# Minibinder design against a bacterial SCP2 domain-containing protein

The site on this bacterial SCP2 domain-containing protein posed a problem of mixed chemistry: aliphatic and aromatic side chains lay close to lysines, arginines and a glutamate. A binder had to cover nonpolar surface while accommodating the charges around it. All structures and binding effects described here were computed, not measured.

Target sequence: METPSDIFARIEKKIWERFEEFSGINSVYKFILDGPSGGIWIVDLRKDSFGVRLGEEEADCTVRILDEDFVKLANRRLKAEYAFIMGKVRLYGDIRLATKLGGLLKG

Starting 72-residue minibinder: MSKRRRRMERGERRLDELFAEYDRIARNSGSGDEAAQRRLRALGEEINDIAAMVFFYYLFSADEDDDDDDDN

The binder's second helix lay against the nonpolar surface, while its first helix met mostly charged residues. Every swap was made in the binder. Each mutant was built from and compared with the parent sequence, the best design up to that point, and its swaps were discarded unless stated otherwise.

Mutant 1. Changing arginine 4 to tyrosine and tyrosine 58 to lysine was predicted to be severely damaging. In the first helix, Arg4 had formed a salt bridge with target Glu81, whereas Tyr4 made no steady contact. In the second, Tyr58 had covered target Gly102, Leu105 and Lys106; Lys58 reached only Gly102 and Gly103. Binder Glu9 and Glu12 also lost their salt bridges to Lys106, perhaps because of the added positive charge nearby.

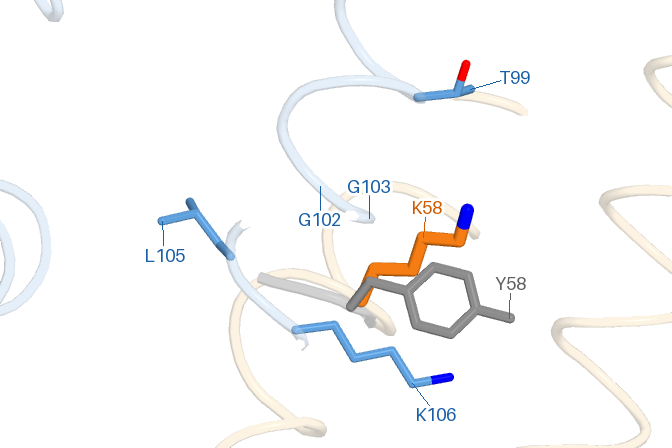
Tyrosine 58 to lysine, with the old side chain in gray, the new one in orange and target residues, including Gly102, Leu105 and Lys106, in blue. Only one of the repeated predictions is pictured each time, with dashes for its possible hydrogen bonds; a bond that most other predictions lack is treated as absent in the text.

Mutant 2. With glutamate 12 to asparagine and tyrosine 58 to tryptophan, the binder was predicted to bind much more weakly. Trp58 kept the tyrosine's target partners, but neutral Asn12 gave up the salt bridge to target Lys106. Bridges from binder Arg4 and Glu9 vanished too. Lost charge pairing may have outweighed some new packing elsewhere.

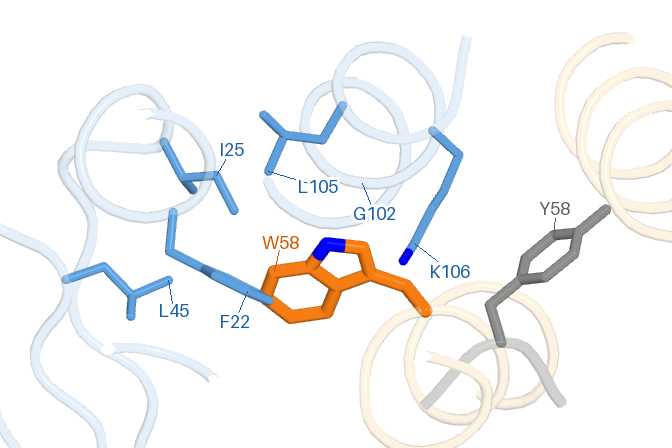
Tyrosine 58 to tryptophan, near target Gly102, Leu105 and Lys106.

Mutant 3. Two first-helix swaps, arginine 5 to asparagine and arginine 7 to glycine, were predicted to be highly damaging. Arg7 had rested against target Glu81 and Arg5 had grazed Lys106; neither replacement held a contact. Glycine and asparagine both favor helices less than arginine does, so the helix may also have loosened.

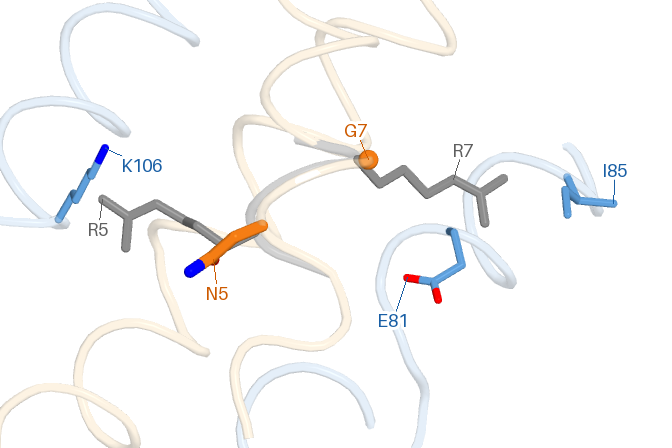
Arginine 7 to glycine and arginine 5 to asparagine, with target Glu81, Ile85 and Lys106.

Mutant 4. Aspartate 23 to tyrosine, together with phenylalanine 60 to arginine, gave far weaker predicted binding. The complex could not be modelled reliably. In the parent sequence, Asp23 paired with target Arg96, and Phe60 sat among target Ile7, Phe70, Leu73 and Ala74. Burying a charge in that nonpolar pocket would probably be costly, on top of the lost salt bridge.

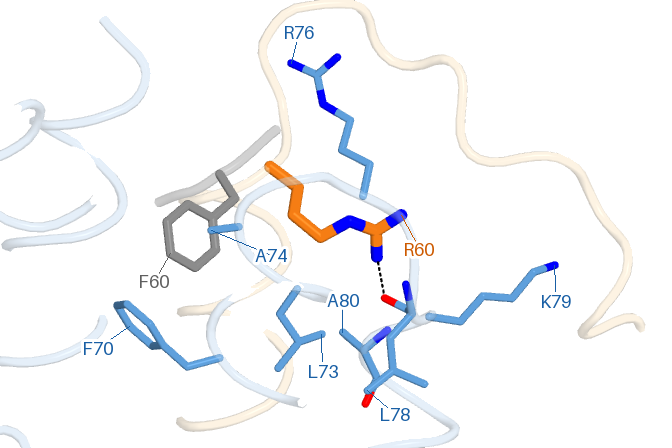
Phenylalanine 60 to arginine, beside target Phe70, Leu73 and Ala74.

Mutant 5. Swapping phenylalanine 56 to tyrosine and phenylalanine 60 to tyrosine was predicted to be very damaging. No dependable binding mode emerged. Phe56 had nestled against target Val63, Phe70, Leu73 and Val89, one helical turn from Phe60. Each swap added only a hydroxyl, suggesting that at least one pocket lacked room or a hydrogen-bond partner for it.

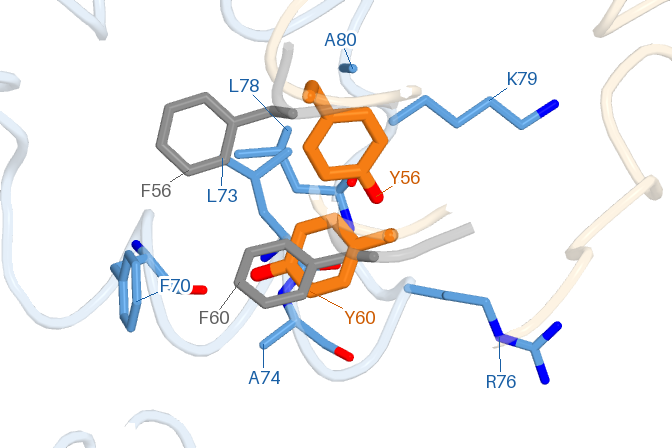
Phenylalanine 56 to tyrosine and phenylalanine 60 to tyrosine, overlaid on the parent's pose near target Phe70, Leu73 and Ala74.

Mutant 6. A binder carrying glutamate 45 to alanine and phenylalanine 56 to serine was predicted to bind far more weakly. Its placement was uncertain. Alanine could not reproduce the salt bridge from Glu45 to target Arg90, and small, polar serine would likely leave the Phe56 pocket unfilled.

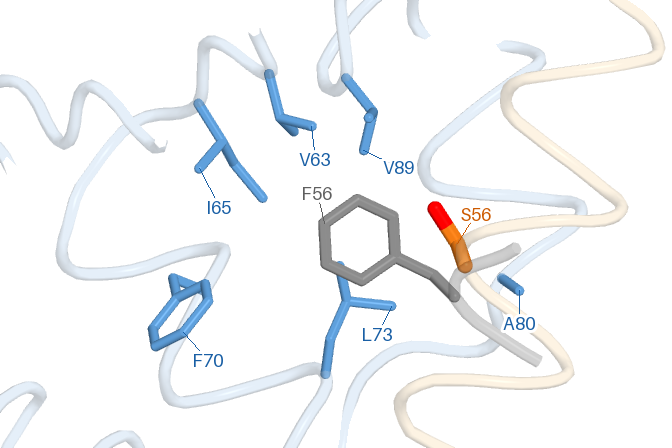
Phenylalanine 56 to serine, among target Val63, Phe70, Leu73 and Val89.

Mutant 7. Combining glutamate 45 to glycine with tyrosine 57 to tryptophan was predicted to be severely damaging. No convincing complex resulted. Tyr57 had only brushed target Ala80, so its contacts explained little. Glycine removed the charge facing target Arg90 and may have destabilized the second helix.

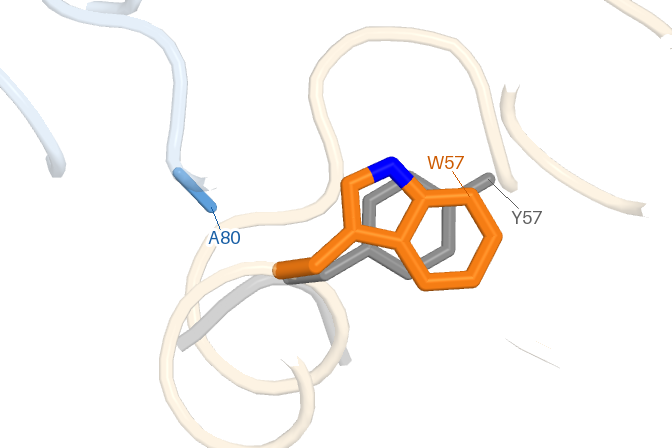
Tyrosine 57 to tryptophan, next to target Ala80.

Mutant 8. Predicted binding was much weaker after alanine 52 to methionine and tyrosine 57 to arginine. The binder had no well-defined position. Ala52 had fitted against target Val89 and Leu91, where a longer side chain might push the helix away. Arg57 also brought positive charge toward a target segment containing Arg76 and Lys79.

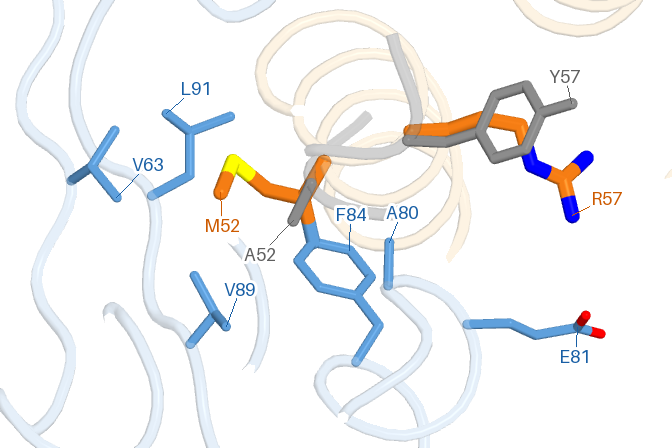
Alanine 52 to methionine and tyrosine 57 to arginine, with target Ala80, Val89 and Leu91.

Mutant 9. The pairing of glutamate 12 to threonine with tyrosine 57 to glutamate was predicted to be highly damaging. Thr12 lost the bridge to target Lys106 and merely skimmed Gly102 and Gly103. Glu57 touched target Ala80 as lightly as tyrosine had. Binder Arg4 and Met8 lost interactions with target Glu81, suggesting that the first helix had shifted.

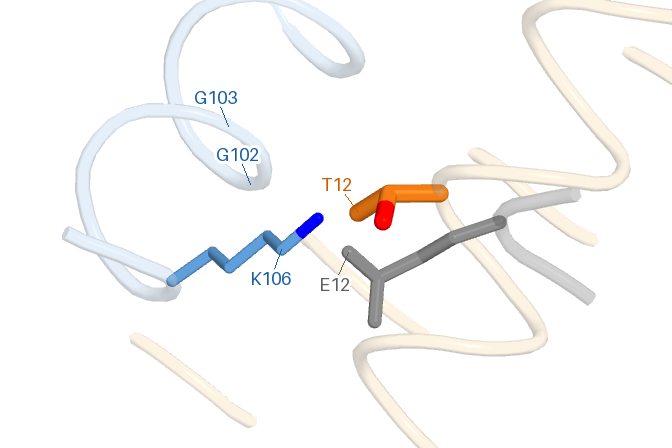
Glutamate 12 to threonine, near target Gly102, Gly103 and Lys106.

Mutant 10. Glutamate 45 to glutamine and phenylalanine 60 to leucine were together predicted to weaken binding greatly. Although both were conservative, no trustworthy complex was obtained. Glutamine lacked the charge to pair with target Arg90, and leucine may have been too small for the pocket at target Phe70 and Leu73.

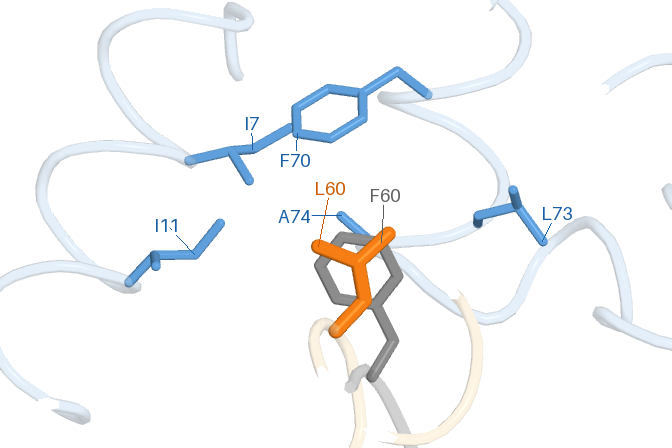
Phenylalanine 60 to leucine, among target Ile7, Ile11, Phe70, Leu73 and Ala74.

Mutant 11. With arginine 4 to serine and aspartate 49 to glycine, the binder was predicted to bind more tightly. Arg4 had paired with target Glu81 but also lain close to the like charge of Lys79. Ser4 hydrogen-bonded to Glu81 without that repulsion, a contact the earlier tyrosine had not made. Gly49 barely reached target Phe84, but removed a carboxylate from beside its ring. Either swap could have helped, and both entered the parent sequence.

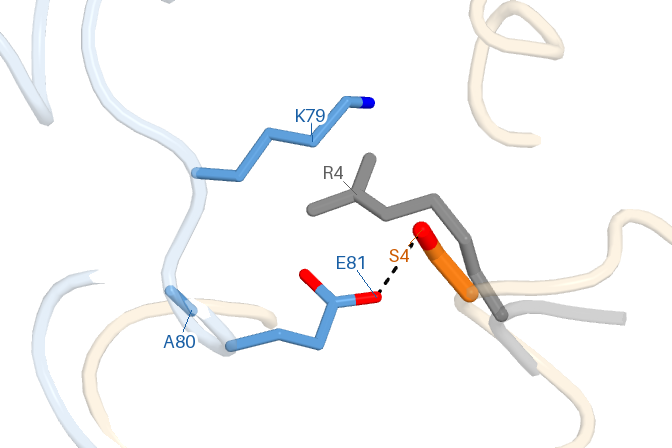
Arginine 4 to serine, beside target Lys79, Ala80 and Glu81.

Mutant 12. Changing phenylalanine 55 to leucine and serine 61 to glutamine was predicted to be advantageous. Leu55 kept the contact with target Leu101 but lost Phe31. Where Ser61 had scarcely reached target Arg76, the longer Gln61 hydrogen-bonded to the backbone of Leu73, Leu78 and Ala80 and lay against Lys79. Binder Phe56 gained contact with target Ile65, and Phe60 a backbone hydrogen bond with Arg76. The glutamine's bonds offered a plausible explanation, though the smaller leucine may have let the helix settle. Both swaps were carried forward.

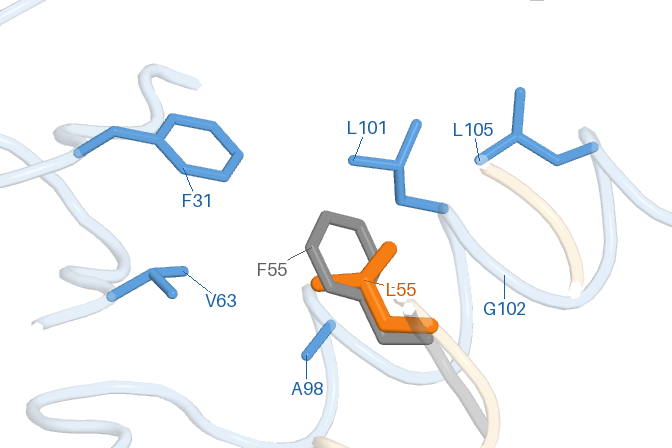
Phenylalanine 55 to leucine, near target Phe31, Ala98 and Leu101.

Mutant 13. Tyrosine 58 to arginine, combined with phenylalanine 60 to proline, was predicted to be severely damaging. The binding mode became uncertain. Arginine put a positive charge where tyrosine had lain on target Leu105 and Lys106. Proline removed the pocket-filling ring and probably distorted the helix.

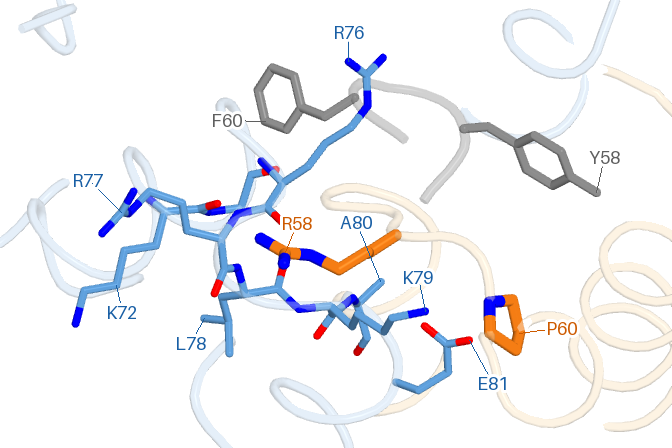
Phenylalanine 60 to proline and tyrosine 58 to arginine, overlaid on the parent's pose with target Leu73, Arg76 and Leu78.

Mutant 14. The binder with glycine 49 to aspartate and phenylalanine 60 to lysine was predicted to bind much more weakly. It could not be placed with confidence. Asp49 restored the carboxylate near target Phe84, but the starting design had formed a complex with it. Suspicion therefore fell mainly on putting lysine into the nonpolar Phe60 pocket.

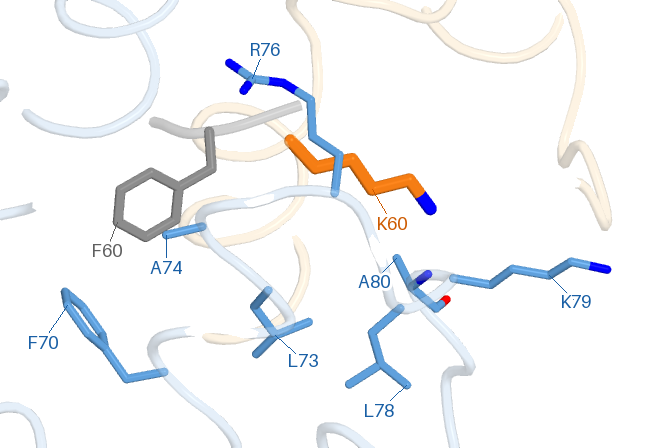
Phenylalanine 60 to lysine, beside target Phe70, Leu73 and Ala74.

Mutant 15. Swapping phenylalanine 19 to aspartate and asparagine 48 to tryptophan was predicted to be very damaging. Phe19, in the first helix, had leaned on target Arg96 and Thr99; Asp19 held no contact. Trp48 touched target Leu91 and Ile95 but lost the asparagine's hydrogen bond to the Leu91 backbone. The neighboring bridge from binder Glu45 to target Arg90 also broke, so the added bulk apparently did not compensate.

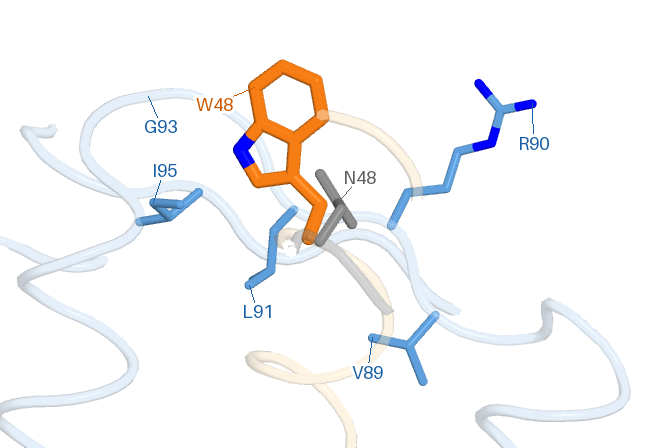
Asparagine 48 to tryptophan, near target Arg90, Leu91 and Ile95.

Mutant 16. After arginine 7 to glutamine and glutamate 9 to proline, the design was predicted to bind more weakly. Position 7 left target Glu81 and only grazed Lys106, while Pro9 lost the glutamate's faint contact with that lysine. Binder Ser4 also lost its hydrogen bond to Glu81, possibly because proline disturbed the first helix.

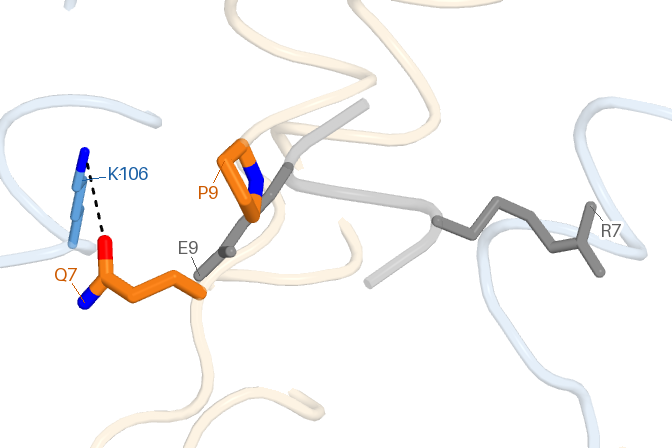
Arginine 7 to glutamine and glutamate 9 to proline near target Lys106, with the parent binder overlaid on the new pose.

Mutant 17. Glutamate 12 to leucine with alanine 52 to proline gave far weaker predicted binding. Leu12 could not form the salt bridge to target Lys106. Pro52 still met target Val89 and Leu91, but lacked the backbone NH needed within a helix. Strain there might explain why binder Ile50 lost contact with target Phe84.

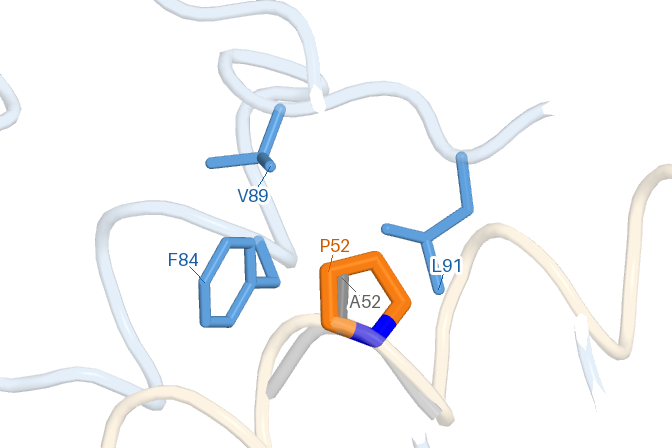
Alanine 52 to proline, with target Phe84, Val89 and Leu91.

Mutant 18. Changing phenylalanine 19 to tryptophan and glutamine 61 to aspartate was predicted to be damaging. Trp19 stayed on target Arg96 and traded Thr99 for Ile95. Asp61 kept the hydrogen bond to the target backbone at Ala80 but lost those at Leu73 and Leu78, probably because it was shorter and lacked the amide's hydrogen-bond donor.

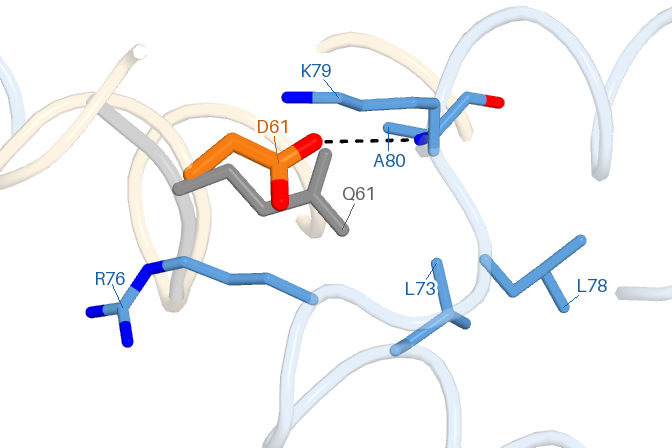
Glutamine 61 to aspartate, beside target Leu73, Leu78, Lys79 and Ala80.

The best design was mutant 12, carrying Ser4, Gly49, Leu55 and Gln61. It was predicted to bind much more tightly than the starting design, with a confidently modelled interface.

Final sequence: MSKSRRRMERGERRLDELFAEYDRIARNSGSGDEAAQRRLRALGEEINGIAAMVLFYYLFQADEDDDDDDDN

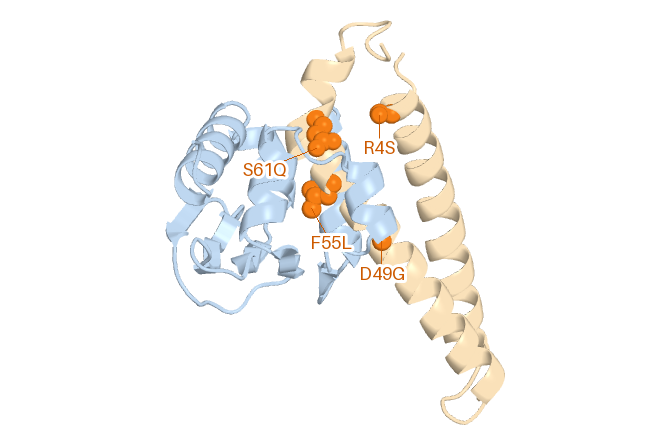
The final complex, with the target in pale blue, the binder in pale orange and side chains that differ from the start as orange spheres.

Because swaps came in pairs, preferences at single positions remained inferences. The predictions favored a nonpolar face on the binder's second helix: Phe56 and Phe60 in the pockets around target Phe70 and Leu73, small Ala52 against Val89 and Leu91, Leu55 on Leu101, and Tyr58 and Leu59 on Leu105. In the first helix, they favored Phe19 against target Arg96 and Thr99.

Around that core, they favored binder amides that reached the target backbone, Asn48 at Leu91 and Gln61 at Leu73, Leu78 and Ala80. Acidic binder residues suited the basic rim, with Glu12 facing target Lys106, Asp23 facing Arg96 and Glu45 facing Arg90. Small, neutral Ser4 suited the spot between target Lys79 and Glu81. The predictions argued against replacing either pocket phenylalanine, removing those acidic partners, placing positive charge at binder position 58, or introducing proline into either helix.